The target was a DUF3846 domain-containing protein from Betaproteobacteria.

Target sequence: MLATILYPGGKAESQELPDDEGQRLRLLQDLVGGHLEVVPVPGAQYLVAWEGAKGTTHVVNKAATAMAREAESIPPSDYLAGTVLVVPQGALR

Starting nanobody, numbered sequentially along the chain: QLQLVESGGGLVQAGGSMRLSCAASRNVNDDEVGWHRQAPGKQRELVAKIYLGSTDYADSVKGRFTISRDNTKNTVYLQMNSLKVEDTAVYYCAALNRRSGVRYWGQGTQVTVSS

Computed backbone of the complex, before any changes:
Amino acid sequence: MLATILYPGGKAESQELPDDEGQRLRLLQDLVGGHLEVVPVPGAQYLVAWEGAKGTTHVVNKAATAMAREAESIPPSDYLAGTVLVVPQGALR
Amino acid sequence: QLQLVESGGGLVQAGGSMRLSCAASRNVNDDEVGWHRQAPGKQRELVAKIYLGSTDYADSVKGRFTISRDNTKNTVYLQMNSLKVEDTAVYYCAALNRRSGVRYWGQGTQVTVSS
Repeated sequence: MLATILYPGGKAESQELPDDEGQRLRLLQDLVGGHLEVVPVPGAQYLVAWEGAKGTTHVVNKAATAMAREAESIPPSDYLAGTVLVVPQGALR
Repeated sequence: QLQLVESGGGLVQAGGSMRLSCAASRNVNDDEVGWHRQAPGKQRELVAKIYLGSTDYADSVKGRFTISRDNTKNTVYLQMNSLKVEDTAVYYCAALNRRSGVRYWGQGTQVTVSS
């Protein structure tokens, strides 16, 4: 099971996810920096971000924001910040 | 694997009423479900939440808004009465799984209150 890591600077990389649900959740939390907020996008995927990213370091994630806006998963006035992951929806719960 | 879909938003005159719906793709009775809103240029704020029959409201909406749940339809509602222009915002449904700490967001629905 693969995740895509979208960094705010525009770099992207692949991350293999553990099969164990507990280890997988912990890895996703480590990658984004805290508790998860998720929004749906096409292809049975989620965009996954740290719920505190906007309240601390406000580095907009342009690629993730564009994906969420194109999917109409956030309004045009909203944005995603920090490291954002693209994961299959089966990766959570 | 939780999808939330908000509906019921639109244009309403001040003093009017509107009911928002949040349809969940699965049972959310054990989740904390809340309505949040974001006005232009402002941060998203909690409006109301429900968890296991307990409800809580932001001071700005107490007495005017009521959150409720229909367990048979996996749907959470926000009844908004005595609407004011300052209630204009995009309203989002969110569900927090307290075991995992994962918060799922819906896409939002626009509420516009005209004077």

Every structure and binding effect described here was predicted by computation, and none was measured in a laboratory.

## Round 1: G101K

We began in the binder's CDR3 loop with G101K, replacing a glycine that only grazed the target's H35 and L36. Predicted binding was improved, and this variant became the parent sequence, the one on which further mutations were built. The lysine rested against H35, so the gain probably came from covering a surface that glycine, with no side chain, could hardly reach.

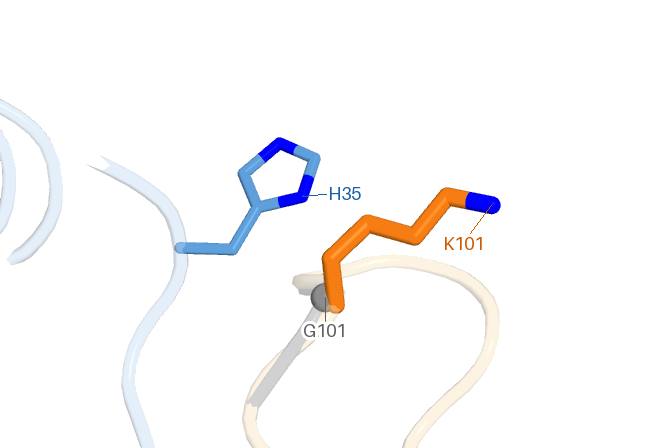
G101K beside target H35, with the old residue in gray, the new one in orange and the target in blue. Dashes in these pictures mark polar contacts in a single prediction; only those that persist from model to model count as bonds in the text.

## Round 2: R103K

Two positions along came R103K. The backbone of this arginine was hydrogen-bonded to the backbone of target L36 and V38. The mutation was strongly disfavored by the calculation, so arginine stayed. No reliable binding arrangement emerged. Since lysine preserves both the backbone and the positive charge, arginine's longer reach or flat guanidinium group may have mattered.

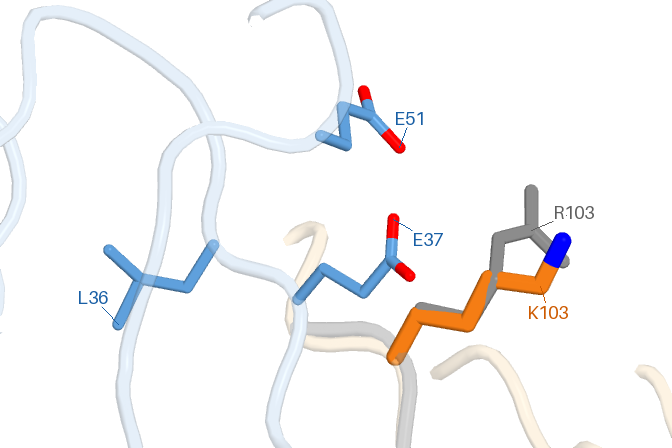
R103K with target L36, E37 and E51.

## Round 3: K101F

With K101F, the lysine lying against target H35 gave way to an aromatic ring. Predicted binding was essentially unchanged, and the parent sequence kept its lysine. Phenylalanine leaned on the same histidine, which suggested that contact mattered more here than charge.

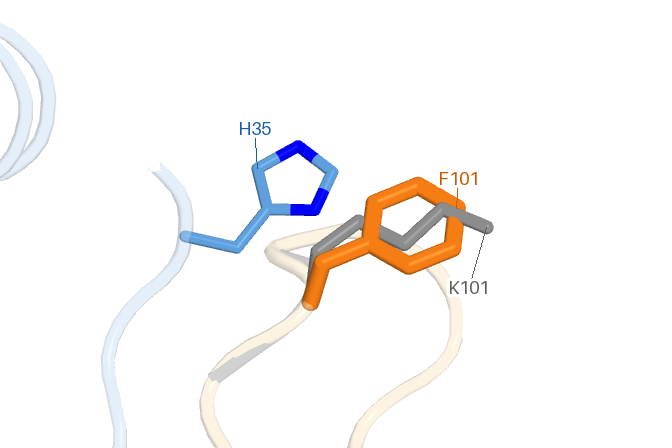
K101F next to target H35.

## Round 4: D31Y/N97D

The pair D31Y/N97D altered one residue in CDR1 and one in CDR3, neither in steady contact with the target. It was far superior by the score and became the parent sequence.

Both new side chains reached R93, the target's C-terminal residue. Y31 lay against it and made a hydrogen bond, while D97 formed a salt bridge. Elsewhere in the binder, D30 gained a salt bridge to R93, R26 hydrogen-bonded to its backbone, and S100 met target L25. Surrounding an arginine with acidic and aromatic groups plausibly explained the gain, though neither mutation could be credited alone.

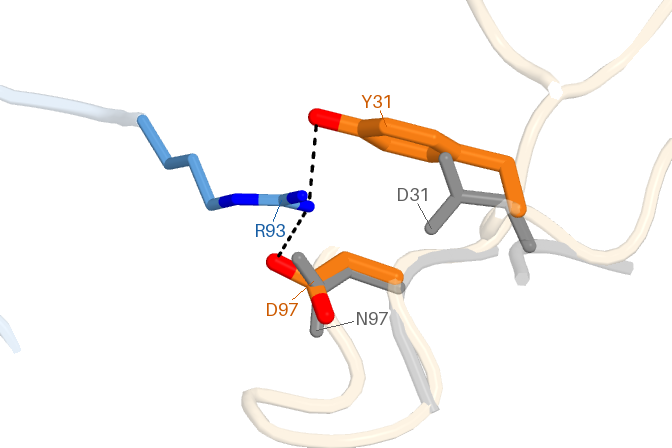
D31Y/N97D with target R93.

## Round 5: D30R/Y31W

Next, D30R/Y31W replaced the aspartate paired with target R93 and the tyrosine bonded to it. Predicted binding was greatly reduced, and both mutations were dropped. R30 found no lasting partner, W31 only brushed R93, and the salt bridge from binder D97 disappeared too. A positive charge near the target arginine and the loss of the tyrosine hydroxyl could each have contributed.

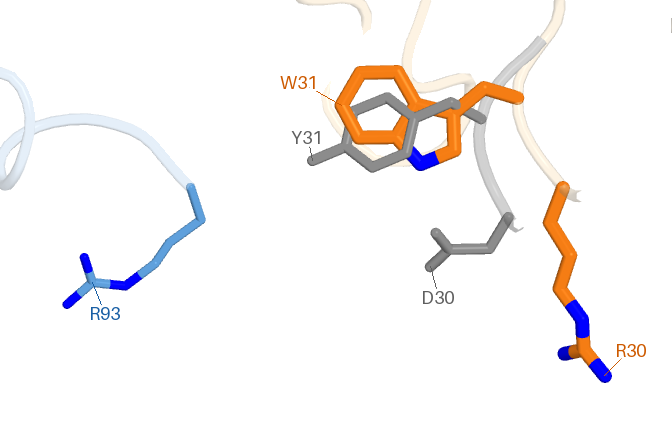
D30R/Y31W with target R93.

## Round 6: L52R/S100Y/V102I

In L52R/S100Y/V102I, the outgoing CDR2 leucine had no steady target contact, the serine touched target L25, and the valine sat against target L36 and L92. The combination was far inferior by the score and was set aside.

R52 made no lasting contact, Y100 touched target L25 and R93, and I102 touched L25 and L36. Binder K101 even gained a backbone hydrogen bond to L36. However, D30 and Y31 both let go of R93, so the bulkier CDR3 may have displaced more valuable CDR1 interactions.

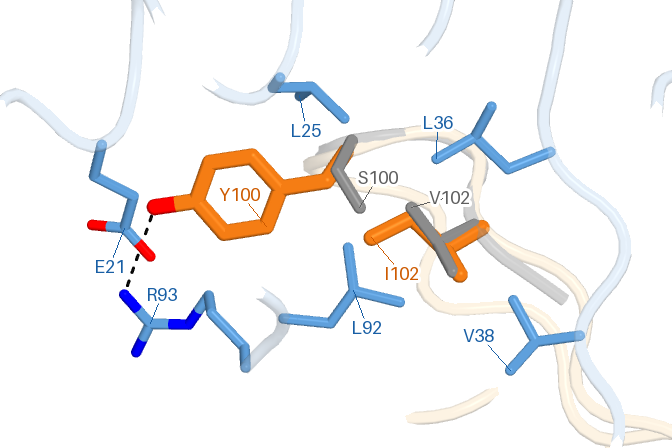
S100Y/V102I among target E21, L25, L36, V38, L92 and R93.

## Round 7: Y104W

Y104W enlarged a CDR3 ring that lay on target V38 and Y46 and hydrogen-bonded to the backbone of R93. This was predicted to weaken binding, leaving the parent sequence as it was. Tryptophan covered V38, Y46, L92 and R93, but the tyrosine's hydrogen bond was gone, as were the polar links from binder D30 and Y31 to R93. In this setting, the broader contact apparently did not repay those losses.

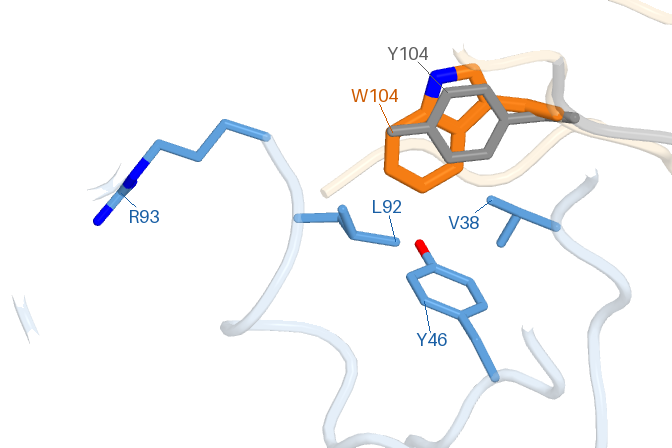
Y104W against target V38, Y46, L92 and R93.

## Round 8: Y51R

Over in CDR2, Y51R changed a tyrosine with no regular partner on the target. The calculation disfavored it, and it was not kept. The arginine had no partner either. Binder Q1 gained hydrogen bonds to the target's tail, while D30 lost its salt bridge and Y31 its packing with R93. The effect was presumably indirect, and the contacts did not reveal how it arose.

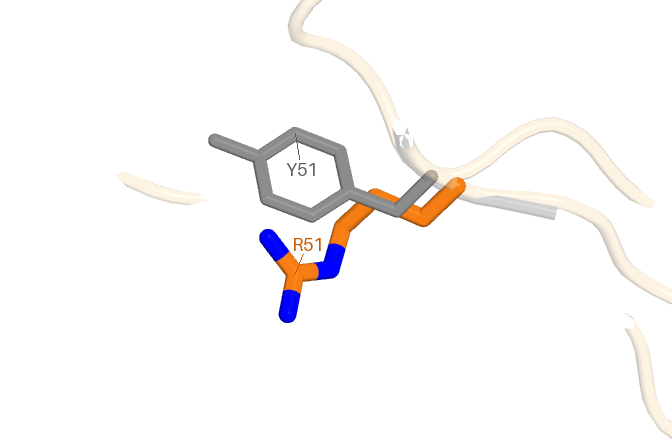
Y51R, with no target residue near enough to be drawn.

## Round 9: V102M

V102M put a long, flexible side chain in place of the valine nestled against target L36 and L92. It was predicted to destabilize the complex severely, so valine remained. The binder could no longer be placed with confidence. Because both residues are hydrophobic, the likely problem was shape, or the loss of valine's preference for an extended backbone.

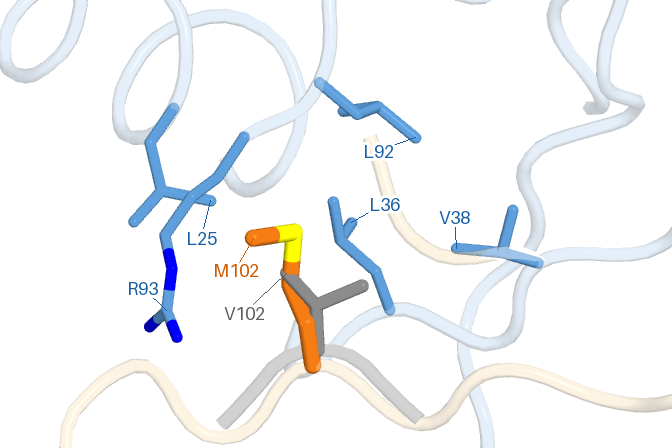
V102M among target L25, L36, V38, L92 and R93.

## Round 10: D30E/Y31P

We returned to CDR1 with D30E/Y31P, where both original residues engaged target R93. Predicted binding was sharply reduced, and the pair was discarded. There was no trustworthy complex to inspect. Proline removes the aromatic ring and constrains the backbone, while glutamate moves the charge outward, and either might have upset the fit around R93.

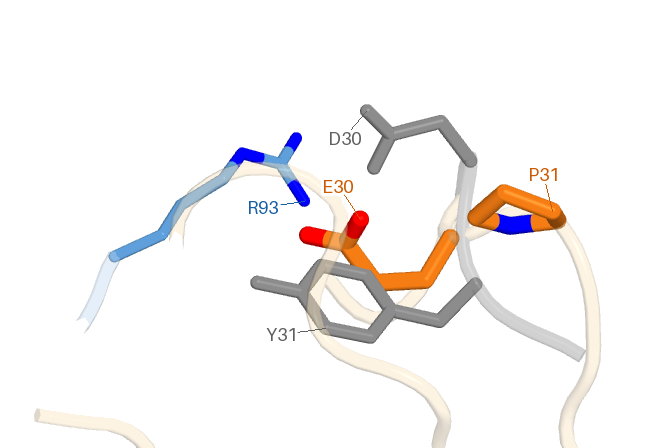
D30E/Y31P laid onto the parent sequence's pose, near target R93.

## Round 11: Y31E

Y31E changed only the tyrosine that lay along target R93 and hydrogen-bonded to it. The variant was inferior by the score, and tyrosine was retained. You might expect glutamate to pair with arginine, but it made no steady contact, and binder D30 and D97 both lost their salt bridges. The ring may have helped hold R93 where those acids could reach it.

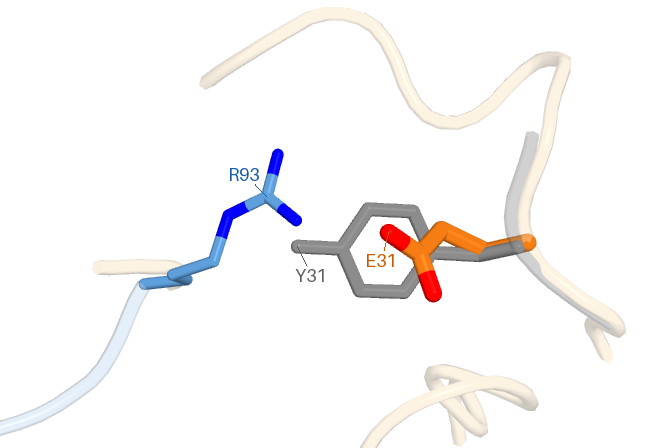
Y31E with target R93.

## Round 12: V28I/Y51R/Y104W

V28I/Y51R/Y104W spanned all three binding loops. Neither V28 nor Y51 steadily touched the target, while Y104 contacted target V38, Y46 and the R93 backbone. The calculation favored this combination, and it became the parent sequence.

I28 and R51 made no lasting contacts, and W104 again covered V38, Y46, L92 and R93. Binder Q1 gained contact with target Y46 and a backbone hydrogen bond to L92, and binder Q38 met target P75, although D30 and Y31 lost their polar links to R93. Remember that Y51R and Y104W had each been disfavored alone. Their effects seemed to depend on the surrounding sequence, in a way the contacts did not fully explain.

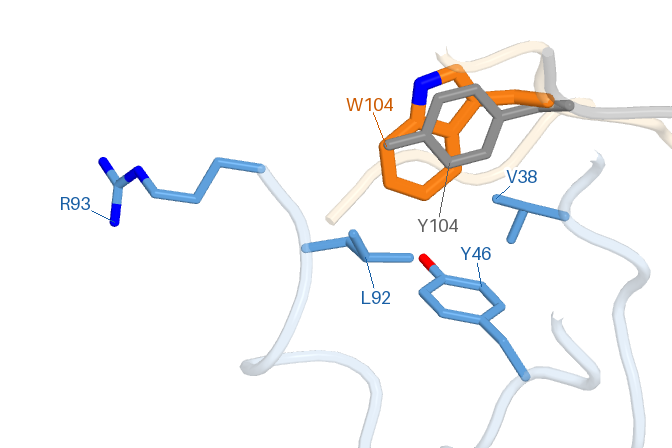
Y104W, from the triple mutation, with target V38, Y46, L92 and R93.

## Round 13: W104F

W104F put a smaller ring where tryptophan spanned target V38, Y46, L92 and R93. The mutation was predicted to weaken binding greatly and was rejected. Phenylalanine touched the same residues, binder Q1 lost its contact with Y46, and some framework contacts appeared. Those shifts hardly explained so large a drop, though the smaller ring may have filled the site less completely.

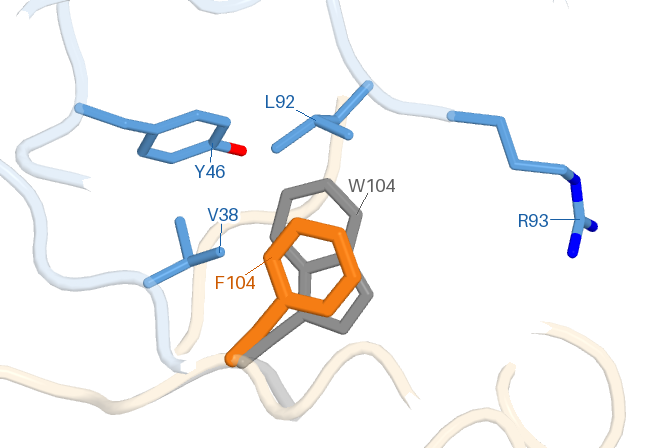
W104F against target V38, Y46, L92 and R93.

## Round 14: S100G/W104R

In S100G/W104R, the serine had only skimmed target L25 and Q29, whereas the tryptophan covered the patch around target V38 and Y46. By the score, the result was far inferior, and the parent sequence stood. No convincing complex was found. Putting a charge on that largely nonpolar patch was a plausible cause, but glycine could also have loosened the loop.

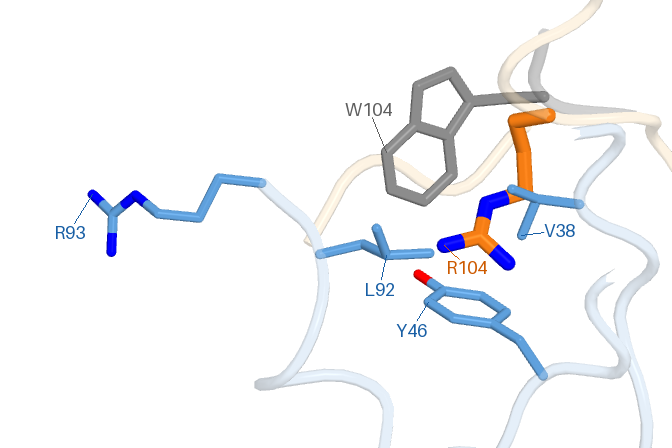
W104R laid onto the parent sequence's pose, with target V38, Y46, L92 and R93.

## Round 15: R26Y/S100Y

R26Y/S100Y introduced two tyrosines, replacing an arginine bonded to the backbone of target R93 and the serine lightly touching target L25 and Q29. The calculation strongly disfavored the pair, and neither was carried forward. The binder's placement became uncertain. Losing the arginine's hydrogen bond may have hurt, as may crowding at position 100, where tyrosine had also appeared in round 6.

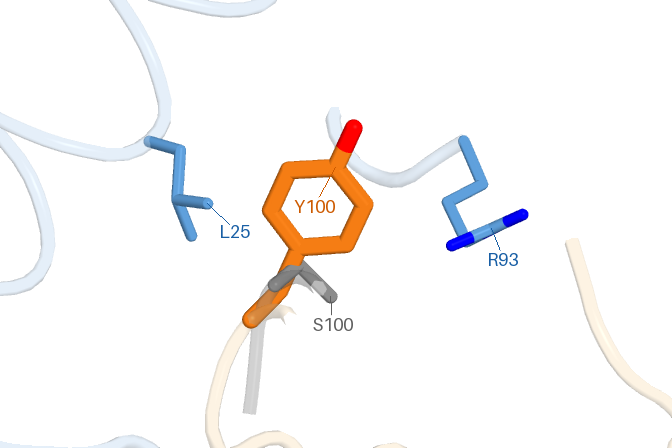
S100Y near target L25 and R93.

## Round 16: W104Y

W104Y restored the original tyrosine in place of the tryptophan on target V38, Y46, L92 and R93. Predicted binding was reduced, so tryptophan stayed. Tyrosine touched V38, Y46 and L92 and recovered its hydrogen bond to the R93 backbone, but binder Q1 left Y46 and binder Q38 lost a hydrogen bond to target D78.

This reversed the preference of round 7. With I28 and R51 present, tryptophan was the favored residue, perhaps because the loops sat differently and made better use of its larger surface.

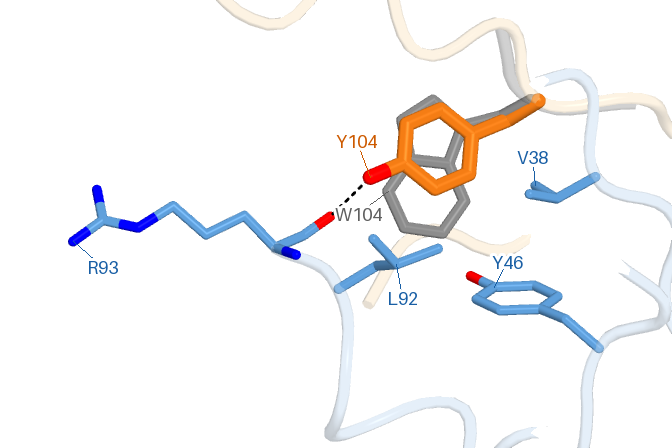
W104Y with target V38, Y46, L92 and R93.

## Round 17: K101N/R103W/W104M

K101N/R103W/W104M changed the lysine on target H35, the arginine paired by its backbone with target L36 and V38, and the tryptophan on the neighboring patch. Together they were predicted to destabilize the complex greatly, and none was kept. No dependable arrangement was obtained. The blame could not be divided, although positions 103 and 104 had each been sensitive to single mutations.

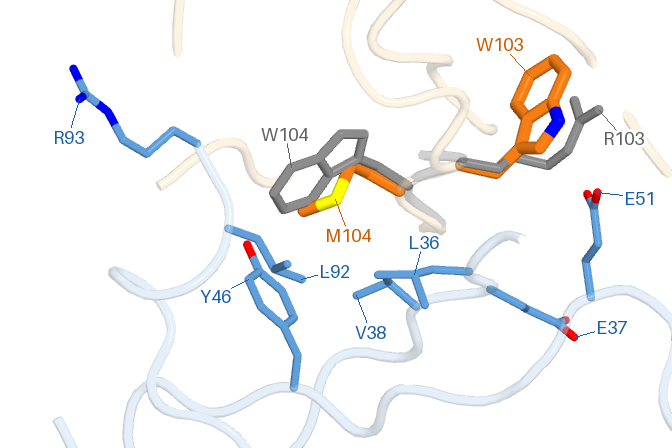
R103W/W104M with target L36, E37, V38, Y46, E51, L92 and R93.

## Round 18: W104V

W104V exchanged the tryptophan on target V38, Y46, L92 and R93 for a small, branched side chain. Predicted binding was greatly reduced, and the parent sequence was retained. The calculation could not settle on a bound position. Hydrophobic character alone was apparently insufficient, probably because valine could not span the patch.

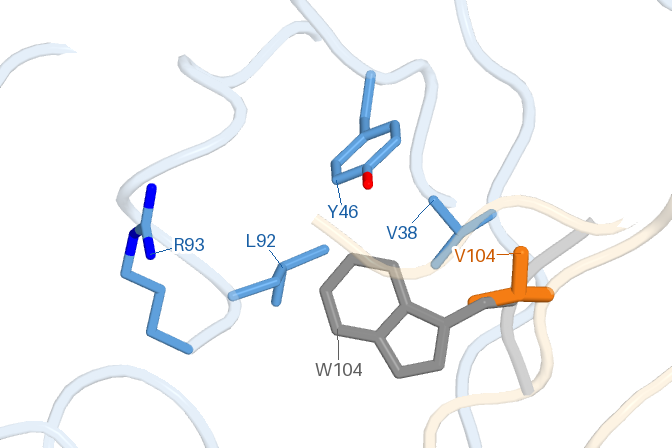
W104V near target V38, Y46, L92 and R93.

## What this target wanted from a binder

The best design was the parent sequence from round 12, carrying V28I/D31Y/Y51R/N97D/G101K/Y104W. It was far superior to the starting nanobody by the score, and its interface was predicted with confidence.

Final sequence: QLQLVESGGGLVQAGGSMRLSCAASRNINDYEVGWHRQAPGKQRELVAKIRLGSTDYADSVKGRFTISRDNTKNTVYLQMNSLKVEDTAVYYCAALDRRSKVRWWGQGTQVTVSS

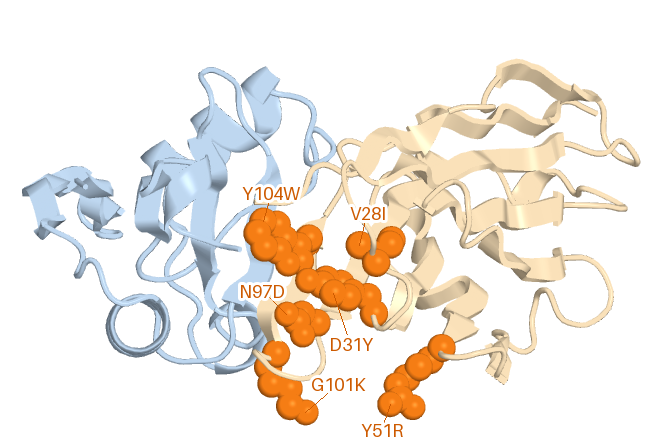
The whole final complex, with the target in pale blue, the binder in pale orange and the mutated side chains as orange spheres.

The predictions favored a binder that paired its backbone, at R103 and W105, with the target strand from L36 to V38. Along that stretch, they preferred a side chain at 101 able to reach target H35, either lysine or phenylalanine, a compact valine at 102 against L36, and arginine at 103. Position 104 called for a large aromatic residue over target V38 and Y46: tryptophan when I28 and R51 were present, and tyrosine in the earlier background.

The other focus was the target's tail, held in the final model by binder Q1, R26 and W104, while framework Q38 and Q107 reached target P75, D78, P40 and A71. The calculation also favored Y31 together with D97. Both engaged R93 when introduced, although neither remained a steady contact in the final model.

The predictions argued against lysine at 103, methionine at 102, glutamate at 31, and phenylalanine or valine at 104. Changes at 26, 30 and 100 were disfavored too, but were only tested alongside other mutations. Above all, they favored judging each mutation in its full sequence, since two that were disfavored alone both belonged to the best design.